Client: The target is acyl-CoA-binding protein, a small helical protein that carries fatty acyl-CoA esters. The starting binder is a nanobody, numbered straight along its chain.
Target: MSLQEKFDQAAANVKNLKALPTYAQLLNLYAHFKQATVGDADPANRPGLLDLKGKAKFDAWHKLAGTSKEDAQKAYIEIVEGLIASIGLKE
Starting nanobody: QVQLVESGGGLVQAGGSLRLSCAVSGRTDGIYATGWFRQAPGKEREFVAGIFALSGSTYVADSAKGRFTISRDNAKNSVYLQMDSLKPEDTALYYCAAKLWNSGRGRLSTKYDNYWGQGTQVTVSS

This is the structural model for those sequences.
Amino acid sequence: MSLQEKFDQAAANVKNLKALPTYAQLLNLYAHFKQATVGDADPANRPGLLDLKGKAKFDAWHKLAGTSKEDAQKAYIEIVEGLIASIGLKE
Amino acid sequence: QVQLVESGGGLVQAGGSLRLSCAVSGRTDGIYATGWFRQAPGKEREFVAGIFALSGSTYVADSAKGRFTISRDNAKNSVYLQMDSLKPEDTALYYCAAKLWNSGRGRLSTKYDNYWGQGTQVTVSS
Repeated sequence: MSLQEKFDQAAANVKNLKALPTYAQLLNLYAHFKQATVGDADPANRPGLLDLKGKAKFDAWHKLAGTSKEDAQKAYIEIVEGLIASIGLKE
Repeated sequence: QVQLVESGGGLVQAGGSLRLSCAVSGRTDGIYATGWFRQAPGKEREFVAGIFALSGSTYVADSAKGRFTISRDNAKNSVYLQMDSLKPEDTALYYCAAKLWNSGRGRLSTKYDNYWGQGTQVTVSS
């Protein structure tokens, strides 16, 4: 399977984890997913002061700036494998 | 195709240790996870430990936690099961298994089409 196909499978598996990941784990997944699909976050698009949740998501993504889309895909897959190891998948 | 050859089984006294090895060959780039199962006489084959090929993340069955450790050596294409504090109930035929990316998802399970080794016998005497 190609890296892209493995990435797509990992994204689907997140939806089938036996339990919800923690907020920190979800933020890490979001950041790597955005870096893998969009690339570097644009600082001009940072949410305003009143959107605390959006700000946290943007800042987590922005920390990955400079990571290639391909490397972000690999990292995303590795993060999901760790969650499957610890949480498990629904049957 | 993927070939798996186990070694390291034998007779050991309770409380002892053994290290099992699984040599993995063939088309290894498609492997999703590798691990160990065991089958005691009259029982079904059960999961023991697994390791994901990409991340190296590991998971161990509850019966083996704190006693067994799975590891790998990518340079040798080998996966190891270190078994410590062995008990008579650990007596079984131990199998190496590998699952491909296209054979299913999740942790290793007998529900998927796995490649299997021939097995190596572990006998723990009291």
What does the site look like?

Consultant: It is mostly helix: L3, K6, Q9 and N13 on one stretch, and K74 through I87 on another, with M1, G88 and L89 in loops. Greasy residues such as I77, I84 and A85 sit beside the acids E78 and E81. On the starting binder, CDR2 supplies F52 against E81, I84 and A85, L54 against I77 and E78, S55 hydrogen-bonded to E81, and Y59 against A85. From CDR3, W101 covers M1, K6 and I77, N102 touches M1, R107 hydrogen-bonds to the backbone of I84 and A85, and K111 pairs with E91. The structures and the binding changes alike are a model's predictions, not laboratory observations, and whether any design really binds is unknown.

Client: How would Y32I/F52R/Y59S, one substitution in CDR1 and two in CDR2, change the interaction with the target?

Consultant: It is predicted to weaken it greatly, so the starting design remains the current lead. Y32 only grazes N13, E81 and I84, while F52 and Y59 lie against the helix. With all three changed, the model finds no dependable placement. A likely reason is the loss of aromatic surface, though this design cannot say which substitution matters most.

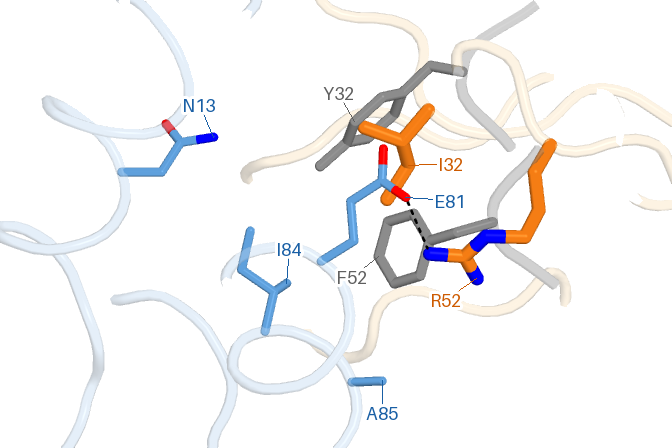
Close-up of F52R and Y32I, with old side chains gray, new ones orange, and target residues N13, E81, I84 and A85 blue. Only one of the repeated predictions is pictured each time, with dashes for its possible hydrogen bonds; only those that persist from model to model count as bonds in the text.

Client: Is F52L/L54E/T58I, all in CDR2, deleterious to binding of the target?

Consultant: Yes, by a large predicted margin, and the lead stands. F52 and L54 both cover greasy parts of the site, and T58 just reaches A85. The variant has no reliable modelled pose, so its new contacts can't be read. L54E would put an acid where leucine sat beside E78, and like charges repel, which may contribute. The three effects remain tangled together.

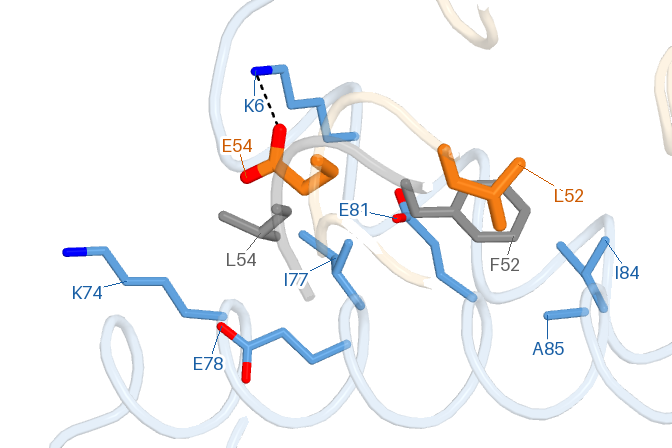
Close-up of L54E and F52L, with target residues K6, K74, I77, E78, E81, I84 and A85.

Client: What's F52Y, on its own, likely to do to binding?

Consultant: Likely diminish it, and the predicted drop is large. The lead keeps F52, which rests on E81, I84 and A85. Tyrosine is still aromatic and adds only a hydroxyl, yet the model loses its grip on the complex. The inference is that a polar group is unwelcome against this largely nonpolar patch.

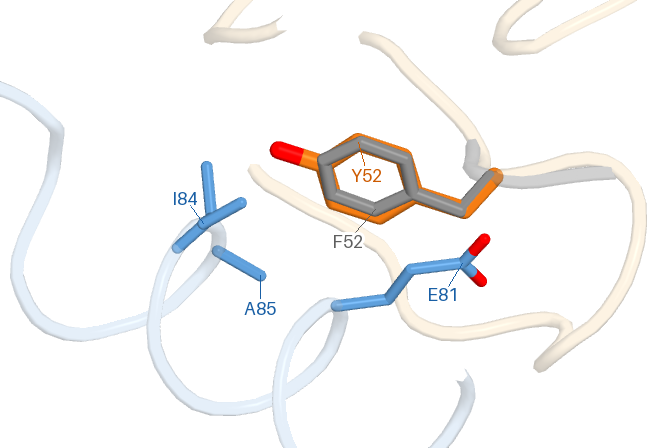
Close-up of F52Y, laid onto the earlier design's pose, with target residues E81, I84 and A85.

Client: How would L54F/N102R/T110V, one substitution in CDR2 and two in CDR3, change the interaction?

Consultant: It is predicted to strengthen it, so all three substitutions are carried into a new current lead. L54 touched I77 and E78; F54 covers those and also L3, K6 and K74. R102 has a looser hold on M1 than N102 did, position 110 has no steady target contact before or after, and W101 lets go of I77. The broader aromatic surface of F54 is the likeliest source of the gain, but the three were not separated.

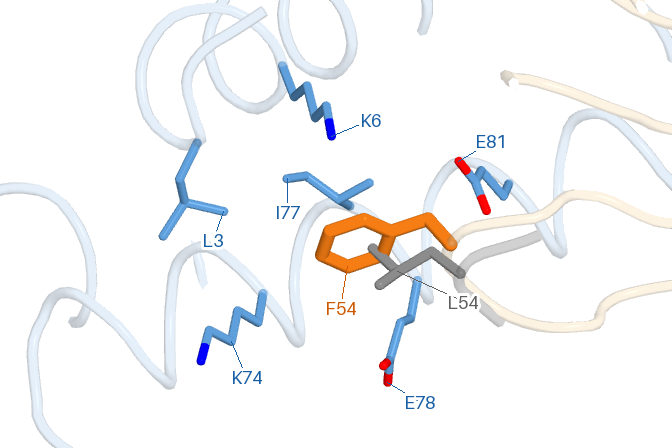
Close-up of L54F, with target residues L3, K6, K74, I77, E78 and E81.

Client: Is Y59W, in CDR2, deleterious to binding?

Consultant: No; it is predicted to be advantageous, and W59 joins the current lead. Both Y59 and W59 lie against A85, and R107 even loses a hydrogen bond to the backbone of S86. The listed contacts therefore don't explain the gain. Tryptophan's larger nonpolar surface may cover A85 better, but that is an inference.

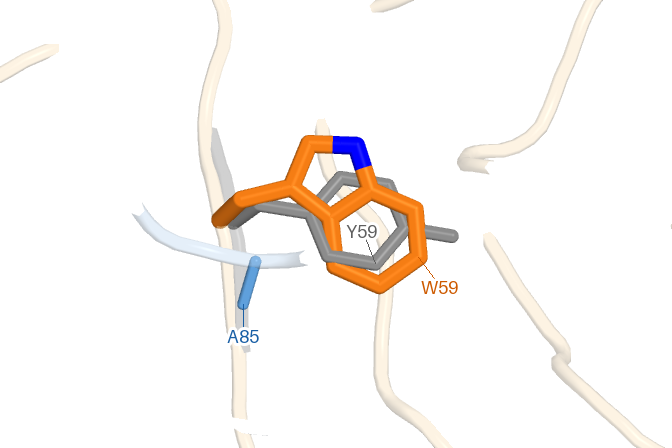
Close-up of Y59W, with target residue A85.

Client: What's F52R/S55K/R107W likely to do to binding, with two substitutions in CDR2 and one in CDR3?

Consultant: Likely diminish it, with a large predicted loss; the lead is unchanged. Three anchors are replaced at once: F52 on E81, I84 and A85; S55, hydrogen-bonded to E81; and R107, whose side chain hydrogen-bonds to the backbone of I84 and A85. No trustworthy pose emerges. Tryptophan cannot replace arginine's charge or its several hydrogen-bonding groups, which may be part of the trouble, but the shares can't be divided here.

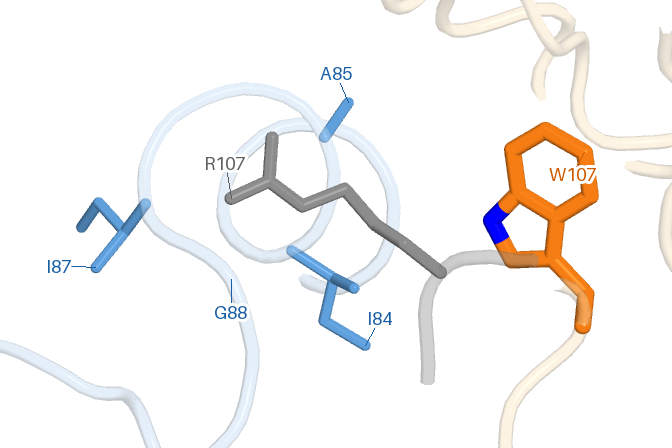
Close-up of R107W, laid onto the earlier design's pose, with target residues I84, A85, I87 and G88.

Client: How would Y32H/S55H/W59V change the interaction with the target?

Consultant: The prediction is that it would weaken it severely, so the lead holds. Y32, in CDR1, only brushes E81 and I84. In CDR2, S55 contacts E78 and E81 and hydrogen-bonds to E81 through both side chain and backbone, while W59 covers A85. The model cannot place the triple variant with assurance. Histidine is much bulkier than serine and may not fit in its place, though valine's smaller surface at 59 could also be to blame.

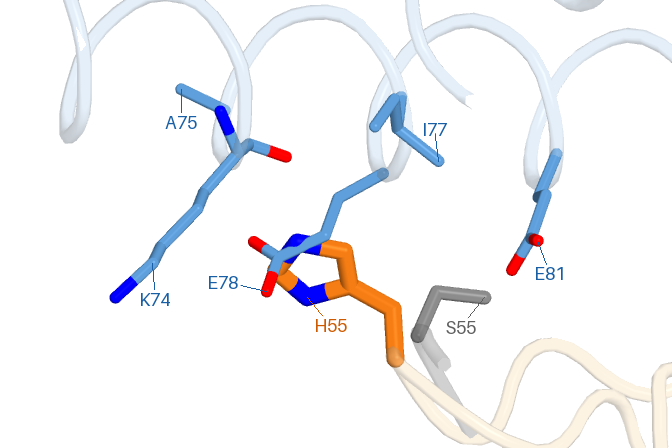
Close-up of S55H, laid onto the earlier design's pose, with target residues K74, A75, I77, E78 and E81.

Client: Is F52R, taken alone, deleterious to binding?

Consultant: Yes, strongly so by prediction, and F52 stays in the lead. One might expect arginine to be drawn to E81, but F52 also rests on I84 and A85, and the modelled complex loses its definition without it. Plausibly, any attraction to the acid doesn't repay placing a charge against those nonpolar neighbors. On this same lead, then, F52R is enough by itself to account for a large loss in the earlier triple with S55K and R107W.

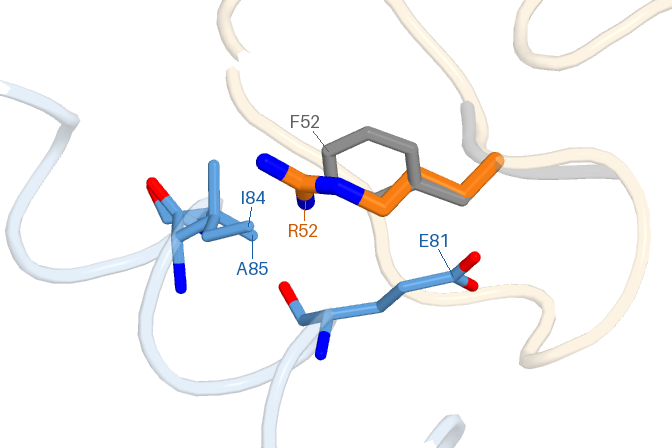
Close-up of F52R, laid onto the earlier design's pose, with target residues E81, I84 and A85.

Client: What's S55Q/W101A likely to do to binding, one substitution in CDR2 and one in CDR3?

Consultant: Likely diminish it, again with a large predicted drop, and neither is kept. S55 holds E81 by hydrogen bonds, and W101 spreads over M1, K6 and Q9. The pair leaves the model without a settled pose. Alanine removes nearly all of tryptophan's surface, a probable cost, but glutamine at 55 may be just as harmful.

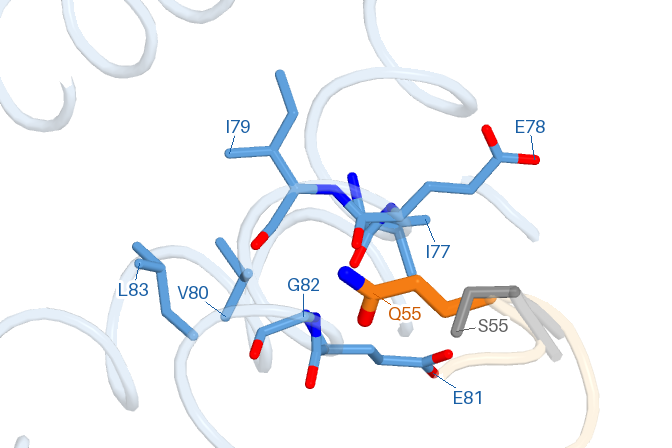
Close-up of S55Q, laid onto the earlier design's pose, with target residues I77, E78, I79, V80, E81, G82 and L83.

Client: How would G30S, in CDR1, change the interaction?

Consultant: It likely wouldn't change it, according to the model, and G30 stays in the lead. Neither glycine nor serine here makes a steady contact with the target. A small polar side chain away from the interface would be expected to matter little.

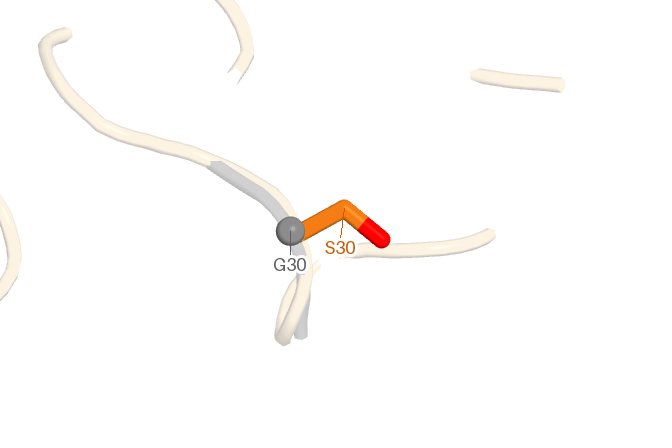
Close-up of G30S, with no target residue close enough to be drawn.

Client: Is F54L/S55G/S57D, all in CDR2, deleterious to binding of the target?

Consultant: Yes, and the predicted loss is large; the lead keeps F54, S55 and S57. F54 lies on L3, K74, I77 and E78, S55 bonds to E81, and S57 lightly touches E78, E81, G82 and A85. After the change the pose is too uncertain to interpret. S57D brings a negative charge near two glutamates, a plausible source of repulsion, but the loss of F54's ring or S55's hydroxyl could weigh as much.

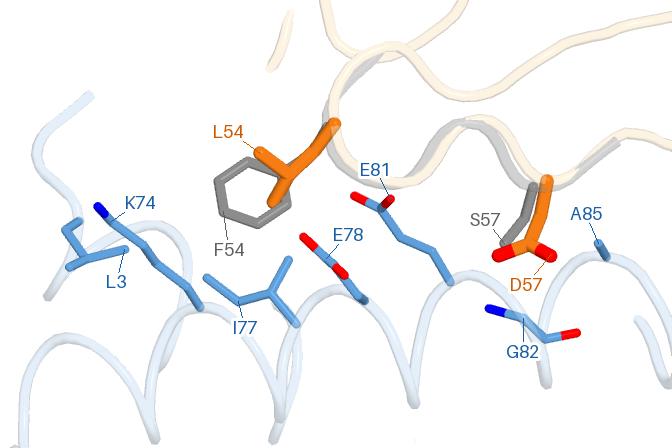
Close-up of F54L and S57D, with target residues L3, K74, I77, E78, E81, G82 and A85.

Client: What's F52L/G104P/Y112S likely to do to binding, one substitution in CDR2 and two in CDR3?

Consultant: Likely diminish it, by a wide predicted margin, leaving the lead as it was. F52 covers E81, I84 and A85, G104 comes just within reach of Q9, and Y112 has no steady target contact. The variant's pose can't be relied on. Leucine is greasy but lacks the aromatic ring, which may be the weakness at 52. Proline's rigidity at 104 is another candidate, and nothing here separates them.

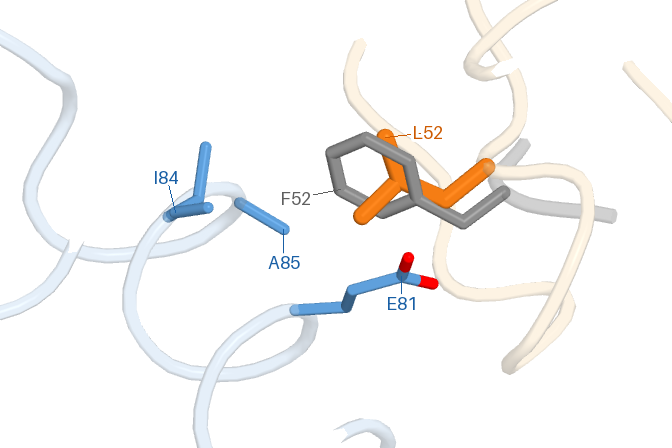
Close-up of F52L, with target residues E81, I84 and A85.

Client: How would R107K, in CDR3, change the interaction with the target?

Consultant: It is predicted to weaken it plainly, though not drastically, so R107 stays. Lysine keeps the positive charge, the hydrogen bonds to the backbone of I84 and A85, and the contact with both residues. It gives up arginine's contact with G88. It also no longer sits close to K18, a like charge, yet that brings no predicted benefit. Arginine's larger polar head probably suits this helix end better.

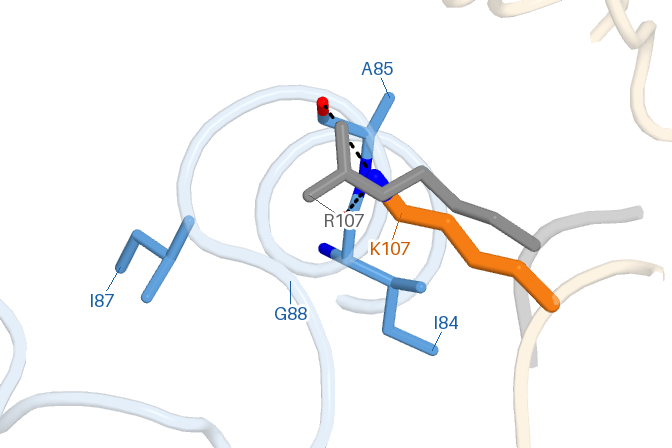
Close-up of R107K, with target residues I84, A85, I87 and G88.

Client: Is F52Y deleterious on the current lead, now that F54, R102, V110 and W59 surround it?

Consultant: Yes, deleterious, with a large predicted loss just as on the starting design. F52 still rests on E81, I84 and A85, and the tyrosine version still has no dependable pose. The improved surroundings don't rescue it, which fits the idea that the added hydroxyl is poorly tolerated there.

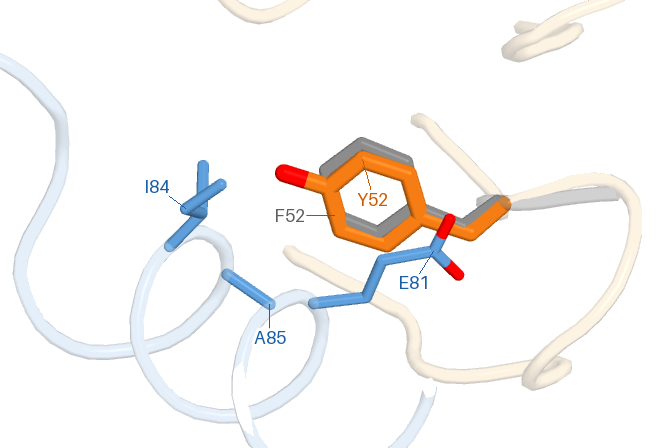
Close-up of F52Y, laid onto the earlier design's pose, with target residues E81, I84 and A85.

Client: What's S55T/G104A/Y112I likely to do to binding?

Consultant: Likely diminish it, and greatly, by the model's reckoning; the lead is untouched. S55 is the main contact lost, with its hydrogen bonds to E81. G104 only skims Q9, and Y112 has no steady contact. The pose is again unresolved. Threonine keeps a hydroxyl but adds bulk, so a tight fit at 55 is one possible reason; the CDR3 substitutions remain suspects too.

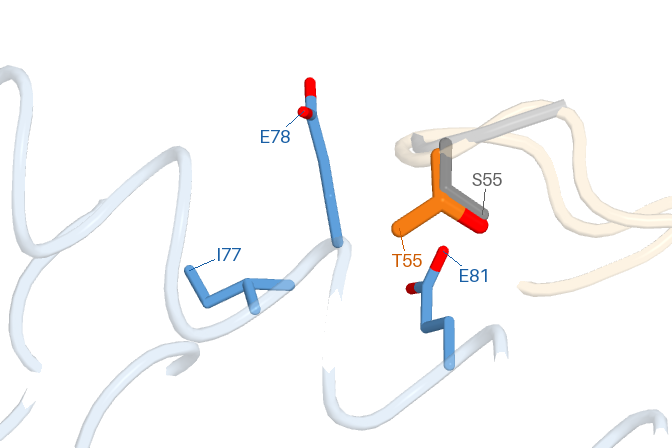
Close-up of S55T, laid onto the earlier design's pose, with target residues I77, E78 and E81.

Client: How would G30S/Y112D, one substitution in CDR1 and one in CDR3, change the interaction?

Consultant: The prediction is that it would strengthen it, and both substitutions enter the current lead. Neither position steadily touches the target before or after, but R107 gains a hydrogen bond to the backbone of S86. G30S alone made no predicted difference on this same lead, so the gain appears to depend on Y112D. How it acts isn't shown by the contacts; an indirect effect on CDR3 is a guess.

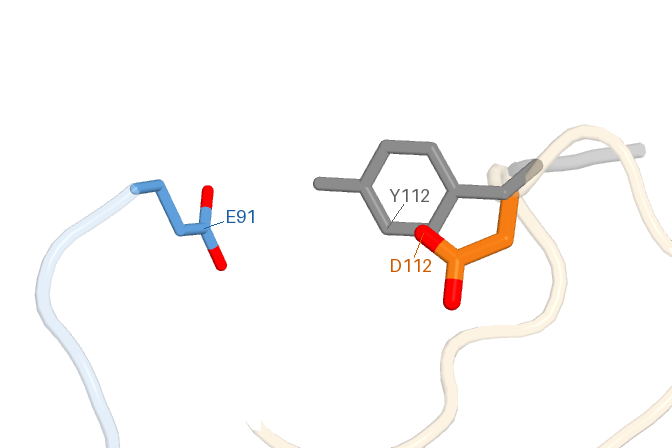
Close-up of Y112D, with target residue E91.

Client: Is S55Y/W101Y, one substitution in CDR2 and one in CDR3, deleterious to binding?

Consultant: Yes, to a large predicted degree, and the lead keeps S55 and W101. Here the new contacts can be read. Y101 still covers M1 and K6, as W101 did. Y55 keeps the backbone hydrogen bond to E81 and gains a side-chain one to E78, but loses the side-chain bond to E81. Nearby, F54 gains K6 and a backbone bond to E81, as does G56, while F54 leaves E78. The contact count alone doesn't explain so large a loss; tyrosine's bulk at 55 may force a less favorable fit.

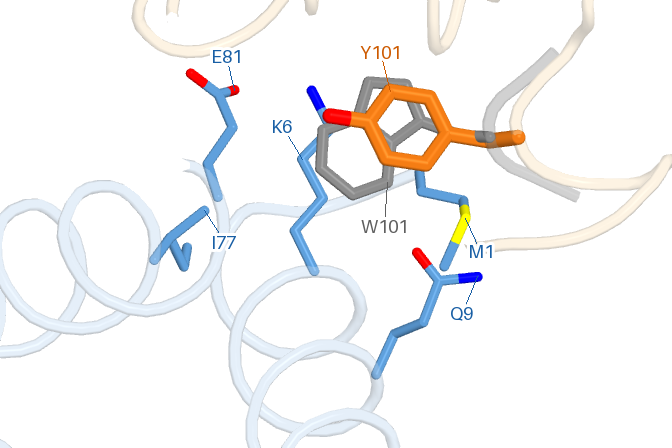
Close-up of W101Y, with target residues M1, K6, Q9, I77 and E81.

Client: What's F54M/T58Y, both in CDR2, likely to do to binding?

Consultant: Likely nothing: the prediction is about level with the lead, which keeps F54 and T58. M54 holds K74 and I77 but gives up L3 and E78, while W101 regains I77. Position 58 only skims A85 either way. Methionine is also large and nonpolar, which may be why the exchange roughly balances.

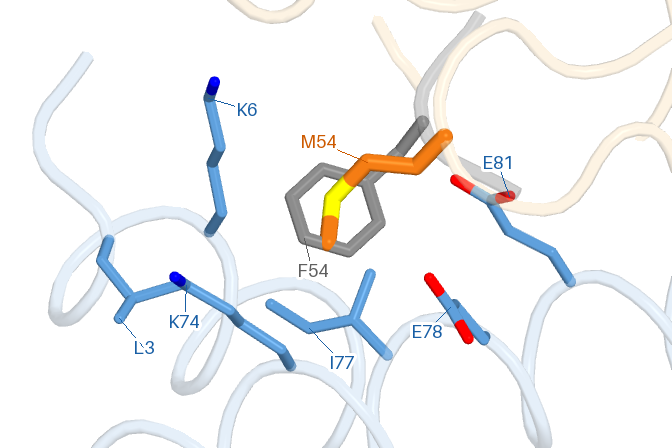
Close-up of F54M, with target residues L3, K6, K74, I77, E78 and E81.

Client: Which design is best overall, then?

Consultant: The lead that carries G30S, L54F, Y59W, N102R, T110V and Y112D. It is predicted to bind far better than the starting design, and its modelled interface is well defined.
Final nanobody: QVQLVESGGGLVQAGGSLRLSCAVSGRTDSIYATGWFRQAPGKEREFVAGIFAFSGSTWVADSAKGRFTISRDNAKNSVYLQMDSLKPEDTALYYCAAKLWRSGRGRLSVKDDNYWGQGTQVTVSS

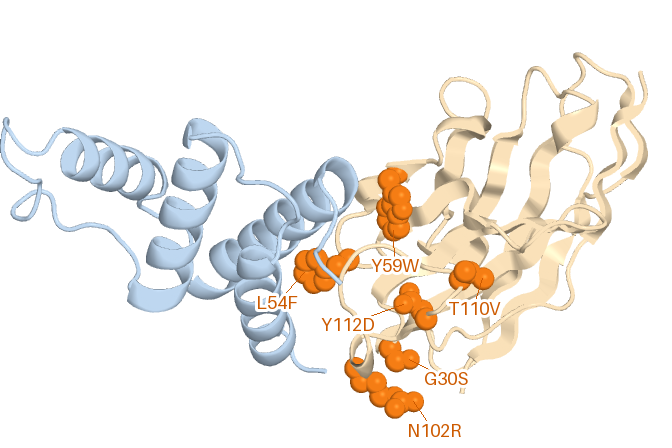
The whole final complex, target pale blue and binder pale orange, with the side chains that differ from the start as orange spheres.

Client: What does this target want from a binder?

Consultant: The predictions favor a greasy, aromatic CDR2 laid along the helix from K74 to A85, with a few exact polar contacts around it. Position 52 is the clearest case: keep phenylalanine against E81, I84 and A85. Tyrosine and arginine each fail alone, and leucine fails in both combinations that include it.

At 54, a large nonpolar side chain suits L3, K74 and I77. Phenylalanine came in with a gain and methionine held level, each alongside other substitutions; an acid beside E78 looks unwise. At 59, tryptophan over A85 is favored on its own evidence.

Keep serine at 55, where it bonds to E81. Lysine, histidine, glutamine, glycine, threonine and tyrosine all appeared in weakened designs, though never alone, so the case is strong but not isolated. Keep tryptophan at 101 over M1 and K6 with similar caution, since its replacements always came with a change at 55.

At 107, arginine is favored for its hydrogen bonds to the backbone of I84, A85 and S86; even lysine costs something. Aspartate at 112 seems to help without touching the target, a reminder that residues outside the contact surface can matter. Above all, avoid placing charge or extra polarity against I84 and A85, and avoid trading away several anchors at once.